A lone tryptophan sits in the loop between two helices of our target, a WXG100 family type VII secretion target from Lachnospiraceae. It marks one end of the site, a long hydrophobic strip edged with lysines.

The target sequence is: MAKKITVTTQSLRSKKSNLENKNQQLSNKISKLVEAEAKLNQQWDGEANDKFHAAFNADKAKMDKFHAAIQKYCTSLENIIKQYEKTEQANAQIASKRTYH

The starting design, an 80-residue minibinder, is: SMAKEAFKAFKEIFIEFMELLKELVRMLPELVFSEEEREVIEEAEEIVDDQEDDLEETDEEFEEDEEEREERREDEEDDD

Folding the sequences together gives this model.
Amino acid sequence: MAKKITVTTQSLRSKKSNLENKNQQLSNKISKLVEAEAKLNQQWDGEANDKFHAAFNADKAKMDKFHAAIQKYCTSLENIIKQYEKTEQANAQIASKRTYH
Amino acid sequence: SMAKEAFKAFKEIFIEFMELLKELVRMLPELVFSEEEREVIEEAEEIVDDQEDDLEETDEEFEEDEEEREERREDEEDDD
Repeated sequence: MAKKITVTTQSLRSKKSNLENKNQQLSNKISKLVEAEAKLNQQWDGEANDKFHAAFNADKAKMDKFHAAIQKYCTSLENIIKQYEKTEQANAQIASKRTYH
Repeated sequence: SMAKEAFKAFKEIFIEFMELLKELVRMLPELVFSEEEREVIEEAEEIVDDQEDDLEETDEEFEEDEEEREERREDEEDDD
């Protein structure tokens, strides 16, 4: 299985870095959404606004869970990448050791 | 109205949020996930569906209010 992996550790690190960057952008957008919803709630009243606000708060909880899950996943992904790097380095060293001493 | 402008600002930010969420979800299937992580991802995808419905309903509500104002200014029939 490991011999048939075509994805390089550099490619995985680039994907992890993009994931972390996008998750930070997501966190920033969640904060802006909260601010925008608060302004809307101040300007708009009545039963329709109350329902919209409640629905947003429920979605906010899911947004926070998703953000935290991506952070946790990136930590797990780092461990996976380190394992691939060790294997890749060992394979490269084996291939380069043609003259044993 | 101020409420309409506040909703417009929220909607624009939510569209950008939805695009970021979709990009994140699209990046994840290339990698191995636990069952717990998949459940959280599925809940996140529900956010997009739920809010799109709410935004359409809210947008229609504000559009109807604006159309009512335009009809009054045009002196249309108001007695049926």

The binder lays its first helix along the strip through Phe7, Phe10, Phe14, Phe17 and Leu24, turns near target Tyr73, and runs its second helix back toward that tryptophan, Trp44. All structures and binding changes here come from a computational assessment of predicted interfaces, and none is measured. Each trial starts from the best design so far, which I call the baseline.

## Trial 1: E46R and D54Y

The swaps are E46R and D54Y, and their predicted standing is level with the baseline. On the second helix, Glu46 forms a salt bridge with target Lys62, which arginine gives up. Asp54 only grazes target Ala55, whereas tyrosine packs against Ala55 and Phe52 and hydrogen-bonds to the latter's backbone. Gain and loss may cancel, and neither swap is kept.

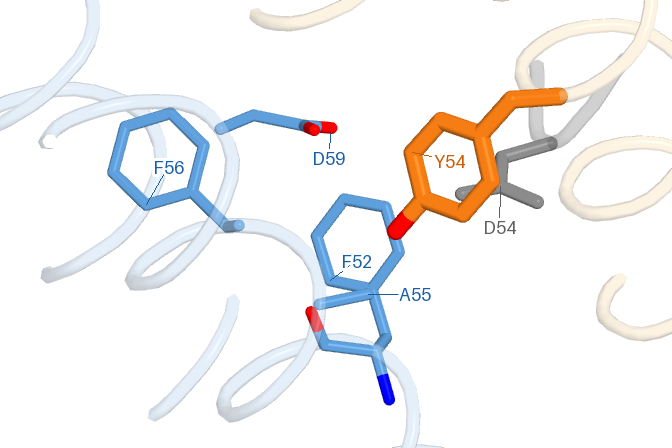
The D54Y swap, old side chain in gray and new in orange, with target Phe52, Ala55, Phe56 and Asp59 in blue. Dashes in these pictures mark polar contacts in a single prediction; some don't hold up in repeat predictions, and the text doesn't count them.

## Trial 2: L21A

Here we assess L21A, and its computed binding is stronger than the baseline's. Leucine and alanine at this first-helix position both touch target Phe66. The new contacts appear elsewhere: binder Glu23 packs against target Lys22, and binder Leu28 meets target Tyr73 through packing and a backbone hydrogen bond. My inference is that removing bulk lets the binder settle more comfortably onto the strip. Ala21 is carried forward.

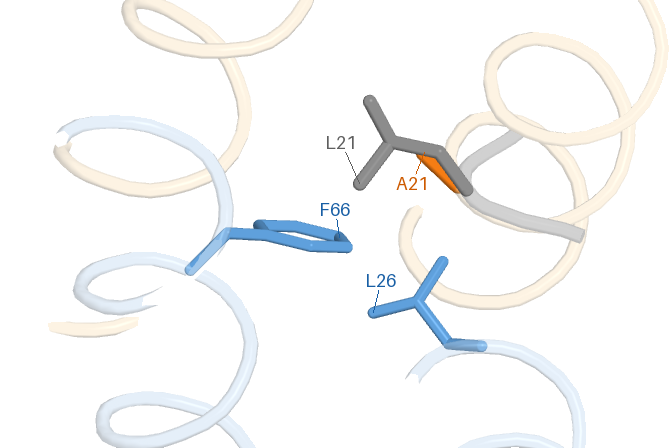
The L21A swap beside target Leu26 and Phe66.

## Trial 3: F33V

In silico, F33V should leave affinity about where it is. Phe33, in the binder's loop, rests on target Ile80, while the shorter valine finds no lasting partner. That peripheral contact seems to be worth little. The baseline keeps Phe33.

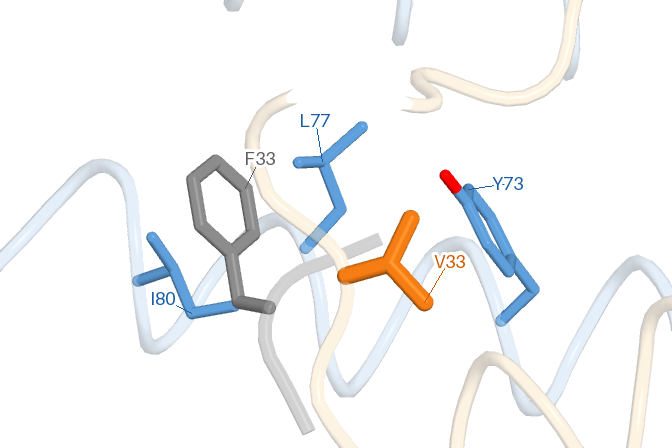
The F33V swap with target Tyr73, Leu77 and Ile80.

## Trial 4: E61V and R69K

With E61V and R69K included, the binder is expected to track the baseline closely. Both lie late in the second helix. Glu61 brushes target Lys51, and valine does no more than brush Trp44 and Ala48. Arg69 holds target Asp45 by a salt bridge and a hydrogen bond to its backbone; lysine keeps the charge but neither interaction. Those bonds may add little in competition with water, or the valine may offset their loss. Both swaps are dropped.

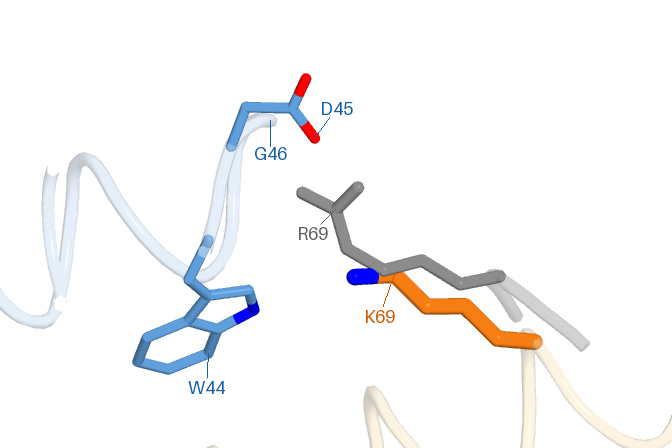
The R69K swap near target Trp44, Asp45 and Gly46.

## Trial 5: D54H

In the modelled complex, the D54H variant binds about as favorably as the baseline. Binder Asp54 has mixed company, bridging to target Lys62 while lying close to the like-charged Asp59. Histidine hydrogen-bonds to Asp59 and packs against it and Ala55, and binder Phe33 picks up target Leu77. Removing a repulsion along with an attraction plausibly comes out even, and Asp54 stays.

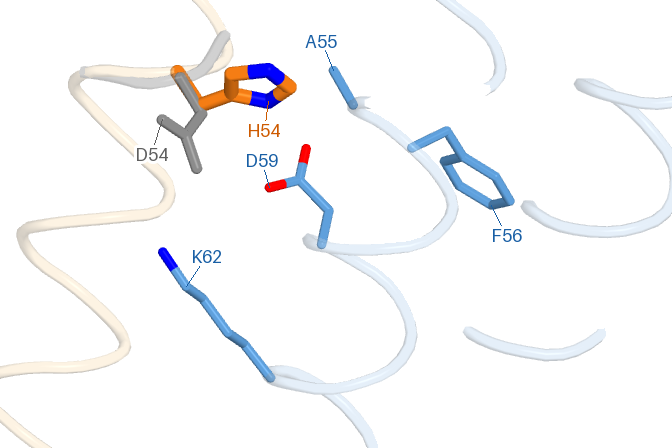
The D54H swap among target Ala55, Phe56, Asp59 and Lys62.

## Trial 6: E23D

The model estimates that E23D leaves binding essentially unchanged. On the first helix, Glu23 both packs against target Lys22 and pairs with its charge. Aspartate, one methylene shorter, retains only the salt bridge, so the packing looks dispensable. The swap is not kept.

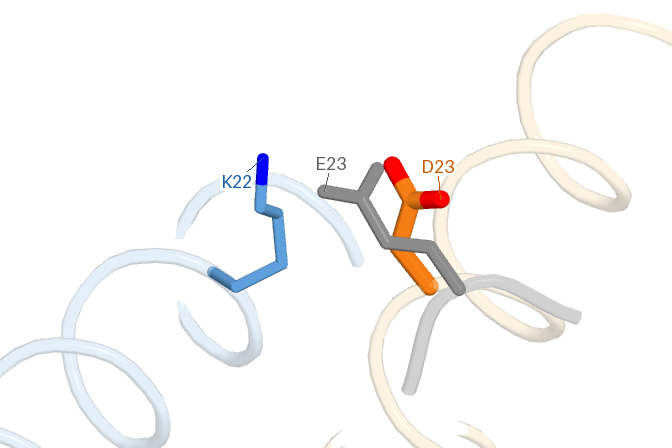
The E23D swap opposite target Lys22.

## Trial 7: E23Q and V32I

For the pair E23Q and V32I, the prediction is a match with the baseline. Glutamine replaces the salt bridge to target Lys22 with a hydrogen bond, suggesting that a neutral polar partner is enough. In the loop, isoleucine skims target Tyr73 just as valine does, and the neighbouring binder Phe33 gains target Leu77. The baseline stands.

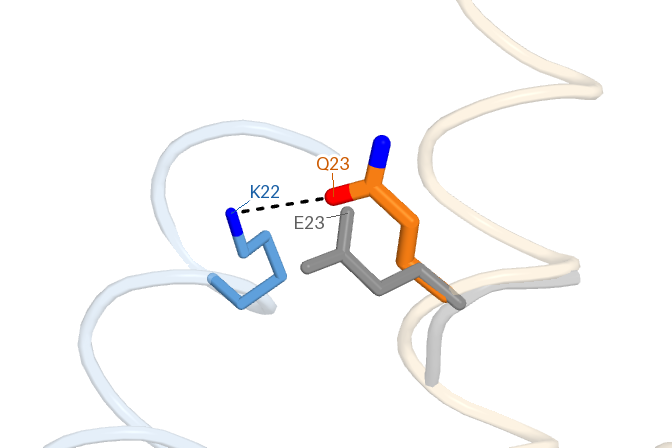
The E23Q swap with target Lys22.

## Trial 8: I13M

The variant under test is I13M, whose predicted binding is on par with the baseline's. Either side chain reaches from the first helix to target Lys32 and Leu33. This spot appears indifferent to whether the hydrophobic group is branched or flexible, and Ile13 remains.

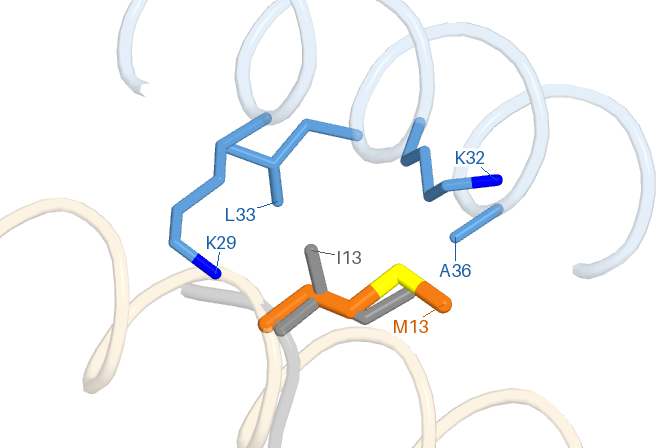
The I13M swap beside target Lys29, Lys32, Leu33 and Ala36.

## Trial 9: L24I and E61I

By calculation, L24I with E61I should raise affinity for the target. Ile24 keeps leucine's contacts with target Leu19, Lys22, Leu26 and Phe66, and adds Ile70. At the other end, where Glu61 hardly reaches target Lys51, Ile61 nestles against Trp44, Ala48, Lys51 and Phe52.

There are smaller rearrangements too: binder Leu20 trades target Lys29 for Lys22, binder Phe17 leaves target Leu33, and binder Gln51 loses its hydrogen bond to the backbone of target Asp59. Both swaps extend hydrophobic packing, and isoleucine at 61 seems to reach what the earlier valine could not, but I cannot divide the credit. Both enter the baseline.

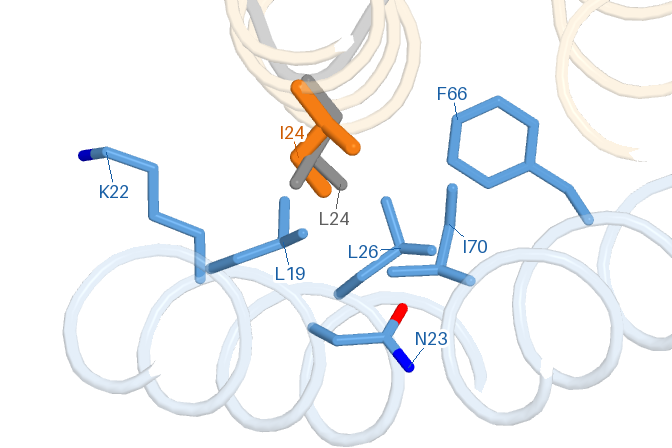
The L24I swap among target Leu19, Lys22, Leu26, Phe66 and Ile70.

## Trial 10: I13K and L28I

Carrying I13K and L28I, the binder is predicted to keep pace with the baseline. Lys13 holds on to target Leu33 but lets go of Lys32. In the loop, Ile28 retains target Tyr73 and loses leucine's contacts with Leu19 and Ile70. Binder Glu43 newly meets target Lys65, though the contacts do not really explain why the losses cost so little. Neither swap is adopted.

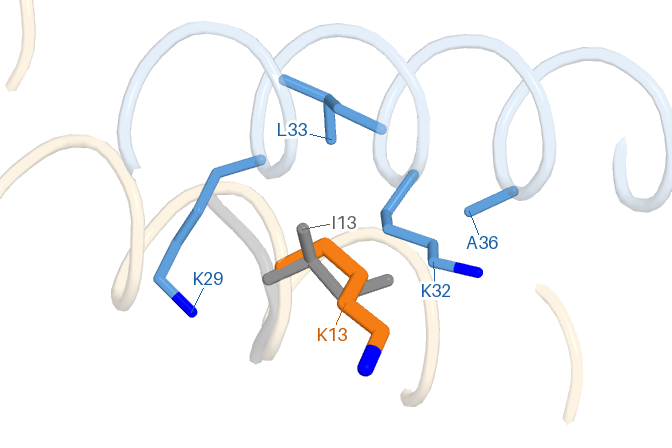
The I13K swap with target Lys29, Lys32, Leu33 and Ala36.

## Trial 11: F14V

In the computed complex, the F14V variant binds less favorably than the baseline. From the middle of the first helix, Phe14 spans target Leu33, Asp59 and Met63, whereas valine reaches only Leu33. The binder's loop also loses the Glu30 salt bridge to target Lys15 and the Leu31 backbone hydrogen bond to target Tyr73. A large side chain is probably needed to touch both target helices here, and Phe14 stays.

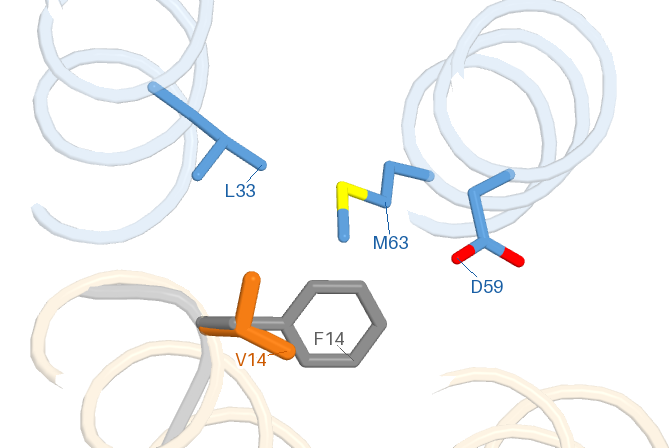
The F14V swap facing target Leu33, Asp59 and Met63.

## Trial 12: A3Y and F33I

The model estimates that A3Y with F33I greatly diminishes binding. The binder adopts a different pose. Ala3, near its N terminus, lies against target Gln43, but Tyr3 lands on Leu33, Ala36, Glu37, Phe52 and Phe56, the patch that binder Phe10 otherwise occupies. Ile33 loses target Ile80 and only grazes Tyr73. Since valine at 33 is tolerated, I suspect the new aromatic ring of competing for that patch, although it is not tested alone. Both swaps are discarded.

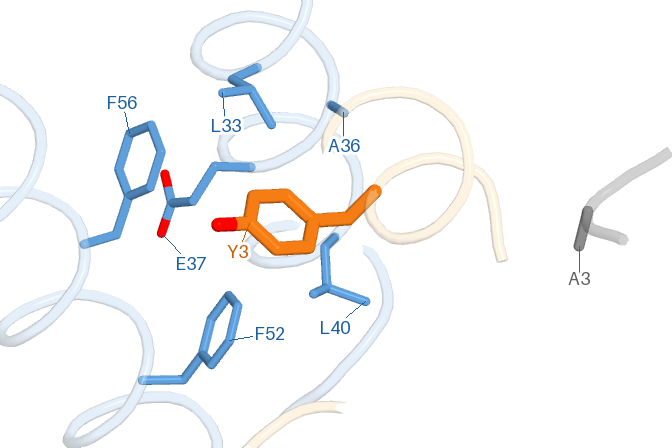
The A3Y swap, with the old binder laid onto the new pose, among target Leu33, Ala36, Glu37, Leu40, Phe52 and Phe56.

## Trial 13: L20R and I41Y

This time the swaps are L20R and I41Y, and the computed result is roughly a tie with the baseline. Leu20 lies against target Lys22, Gln25 and Leu26; arginine keeps Leu26 and hydrogen-bonds to Gln25, as suits a long aliphatic stem with a polar tip. On the second helix, Tyr41 gives up isoleucine's hold on target Tyr73. Binder Phe33 gains target Leu12, while binder Val40 loses target Lys72. These exchanges may balance, and the baseline is unchanged.

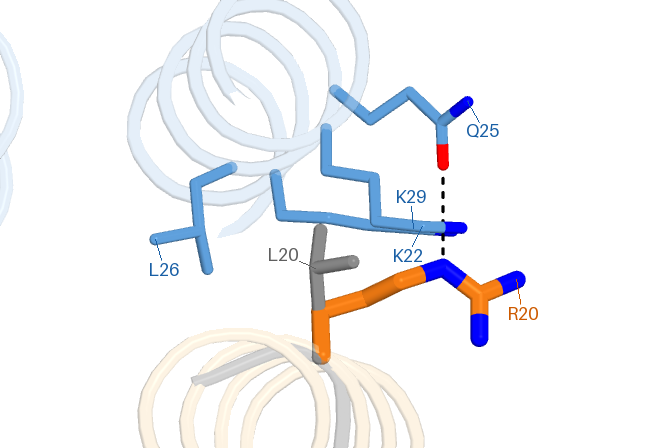
The L20R swap beside target Lys22, Gln25, Leu26 and Lys29.

## Trial 14: F7Y and D65P

Now we assess F7Y with D65P, and predicted binding is weaker than the baseline's. Tyr7 meets the same target Leu40 and Phe52 as phenylalanine. Asp65 hydrogen-bonds to target Trp44 and packs against it and Ala48, all of which proline forfeits. Other contacts shift as well, including binder Asp50, which goes from a salt bridge with target Lys62 to simple packing. Proline, lacking a backbone NH, may also disturb the second helix, but a poorly accommodated tyrosine hydroxyl could share the blame. Neither is kept.

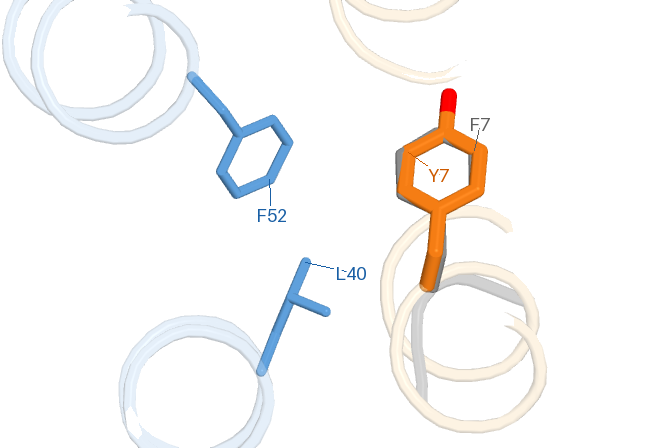
The F7Y swap against target Leu40 and Phe52.

## Trial 15: A6I and A21K

In silico, A6I with A21K should lower affinity. Ala6 touches target Leu40, and isoleucine extends to Lys39 and Gln43. Lys21 adds target Leu26 to alanine's Phe66, putting a long, charged side chain among hydrophobic ones. Amid other gains and losses, binder Glu16, Met27 and Val40 stop packing against target Lys29, Lys22 and Lys72, respectively. Given the predicted benefit of trimming Leu21, lysine is the likelier culprit. Both alanines stay.

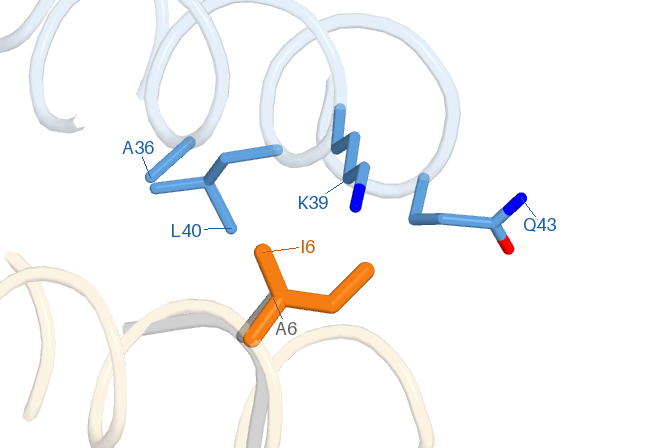
The A6I swap with target Ala36, Lys39, Leu40 and Gln43.

## Trial 16: A3R and T58L

With A3R and T58L in place, the binder is expected to outbind the baseline. Arg3 keeps alanine's contact with target Gln43 and reaches Trp44, whose ring is a good partner for arginine. On the second helix, Thr58 touches only target Phe52, while leucine also covers Ala55 and Phe56. Binder Phe14 slips off target Asp59, and binder Ile61 off Trp44. Better coverage of the aromatic end of the site probably outweighs these losses, though either swap could be responsible. Both are carried forward.

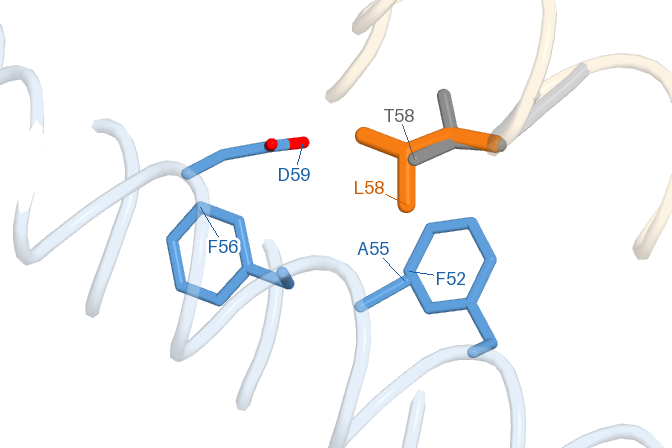
The T58L swap beside target Phe52, Ala55, Phe56 and Asp59.

## Trial 17: A6L

In the modelled complex, A6L binds about as well as the baseline. Like isoleucine before it, leucine adds target Lys39 and Gln43 to alanine's Leu40. Extra hydrophobic bulk against this polar rim seems to earn little, and its being tolerated points again toward Lys21 in trial 15. Ala6 remains.

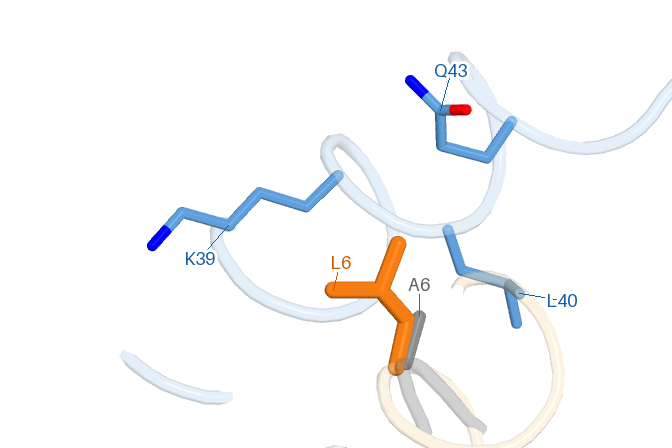
The A6L swap near target Lys39, Leu40 and Gln43.

The best design overall comes from trial 16 and carries A3R, L21A, L24I, T58L and E61I. It is predicted to bind far better than the starting design, with a confidently modelled interface.

Its sequence is: SMRKEAFKAFKEIFIEFMELAKEIVRMLPELVFSEEEREVIEEAEEIVDDQEDDLEELDEIFEEDEEEREERREDEEDDD

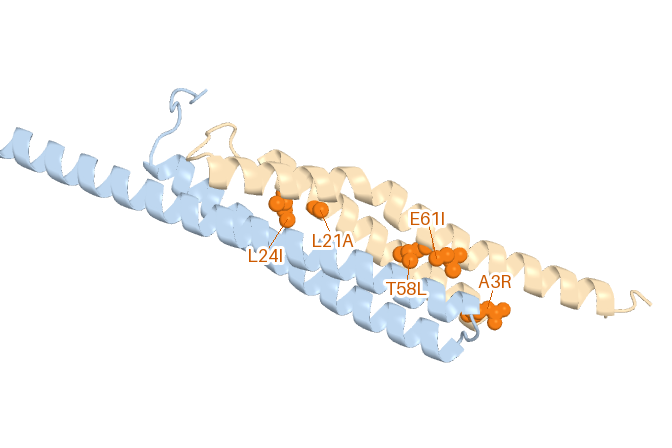
The whole final complex, with the target in pale blue, the binder in pale orange and the side chains that differ from the start as orange spheres.

For this target, the predictions favor a continuous hydrophobic face with side chains sized to fit. On the binder's first helix, Phe7, Phe10, Phe14 and Phe17 supply the large rings, with Phe14 spanning both target helices. Beside target Phe66, the preference is for a small Ala21, the only gain traced to a single swap. Ile24 nearby, Leu58 and Ile61 around target Phe52, and Arg3 against target Trp44 all belong to favorable pairs. Binder Asp65 and Arg69 add polar contacts to the target's loop, although lysine appears acceptable at 69.

Binder positions 6, 13, 20, 23, 33 and 54 accept some variation with little predicted effect. The calculations argue against shrinking Phe14 or putting bulk at 21 and, less certainly because the swaps come in pairs, against charge at 21, an aromatic ring at 3, and proline at 65 together with tyrosine at 7.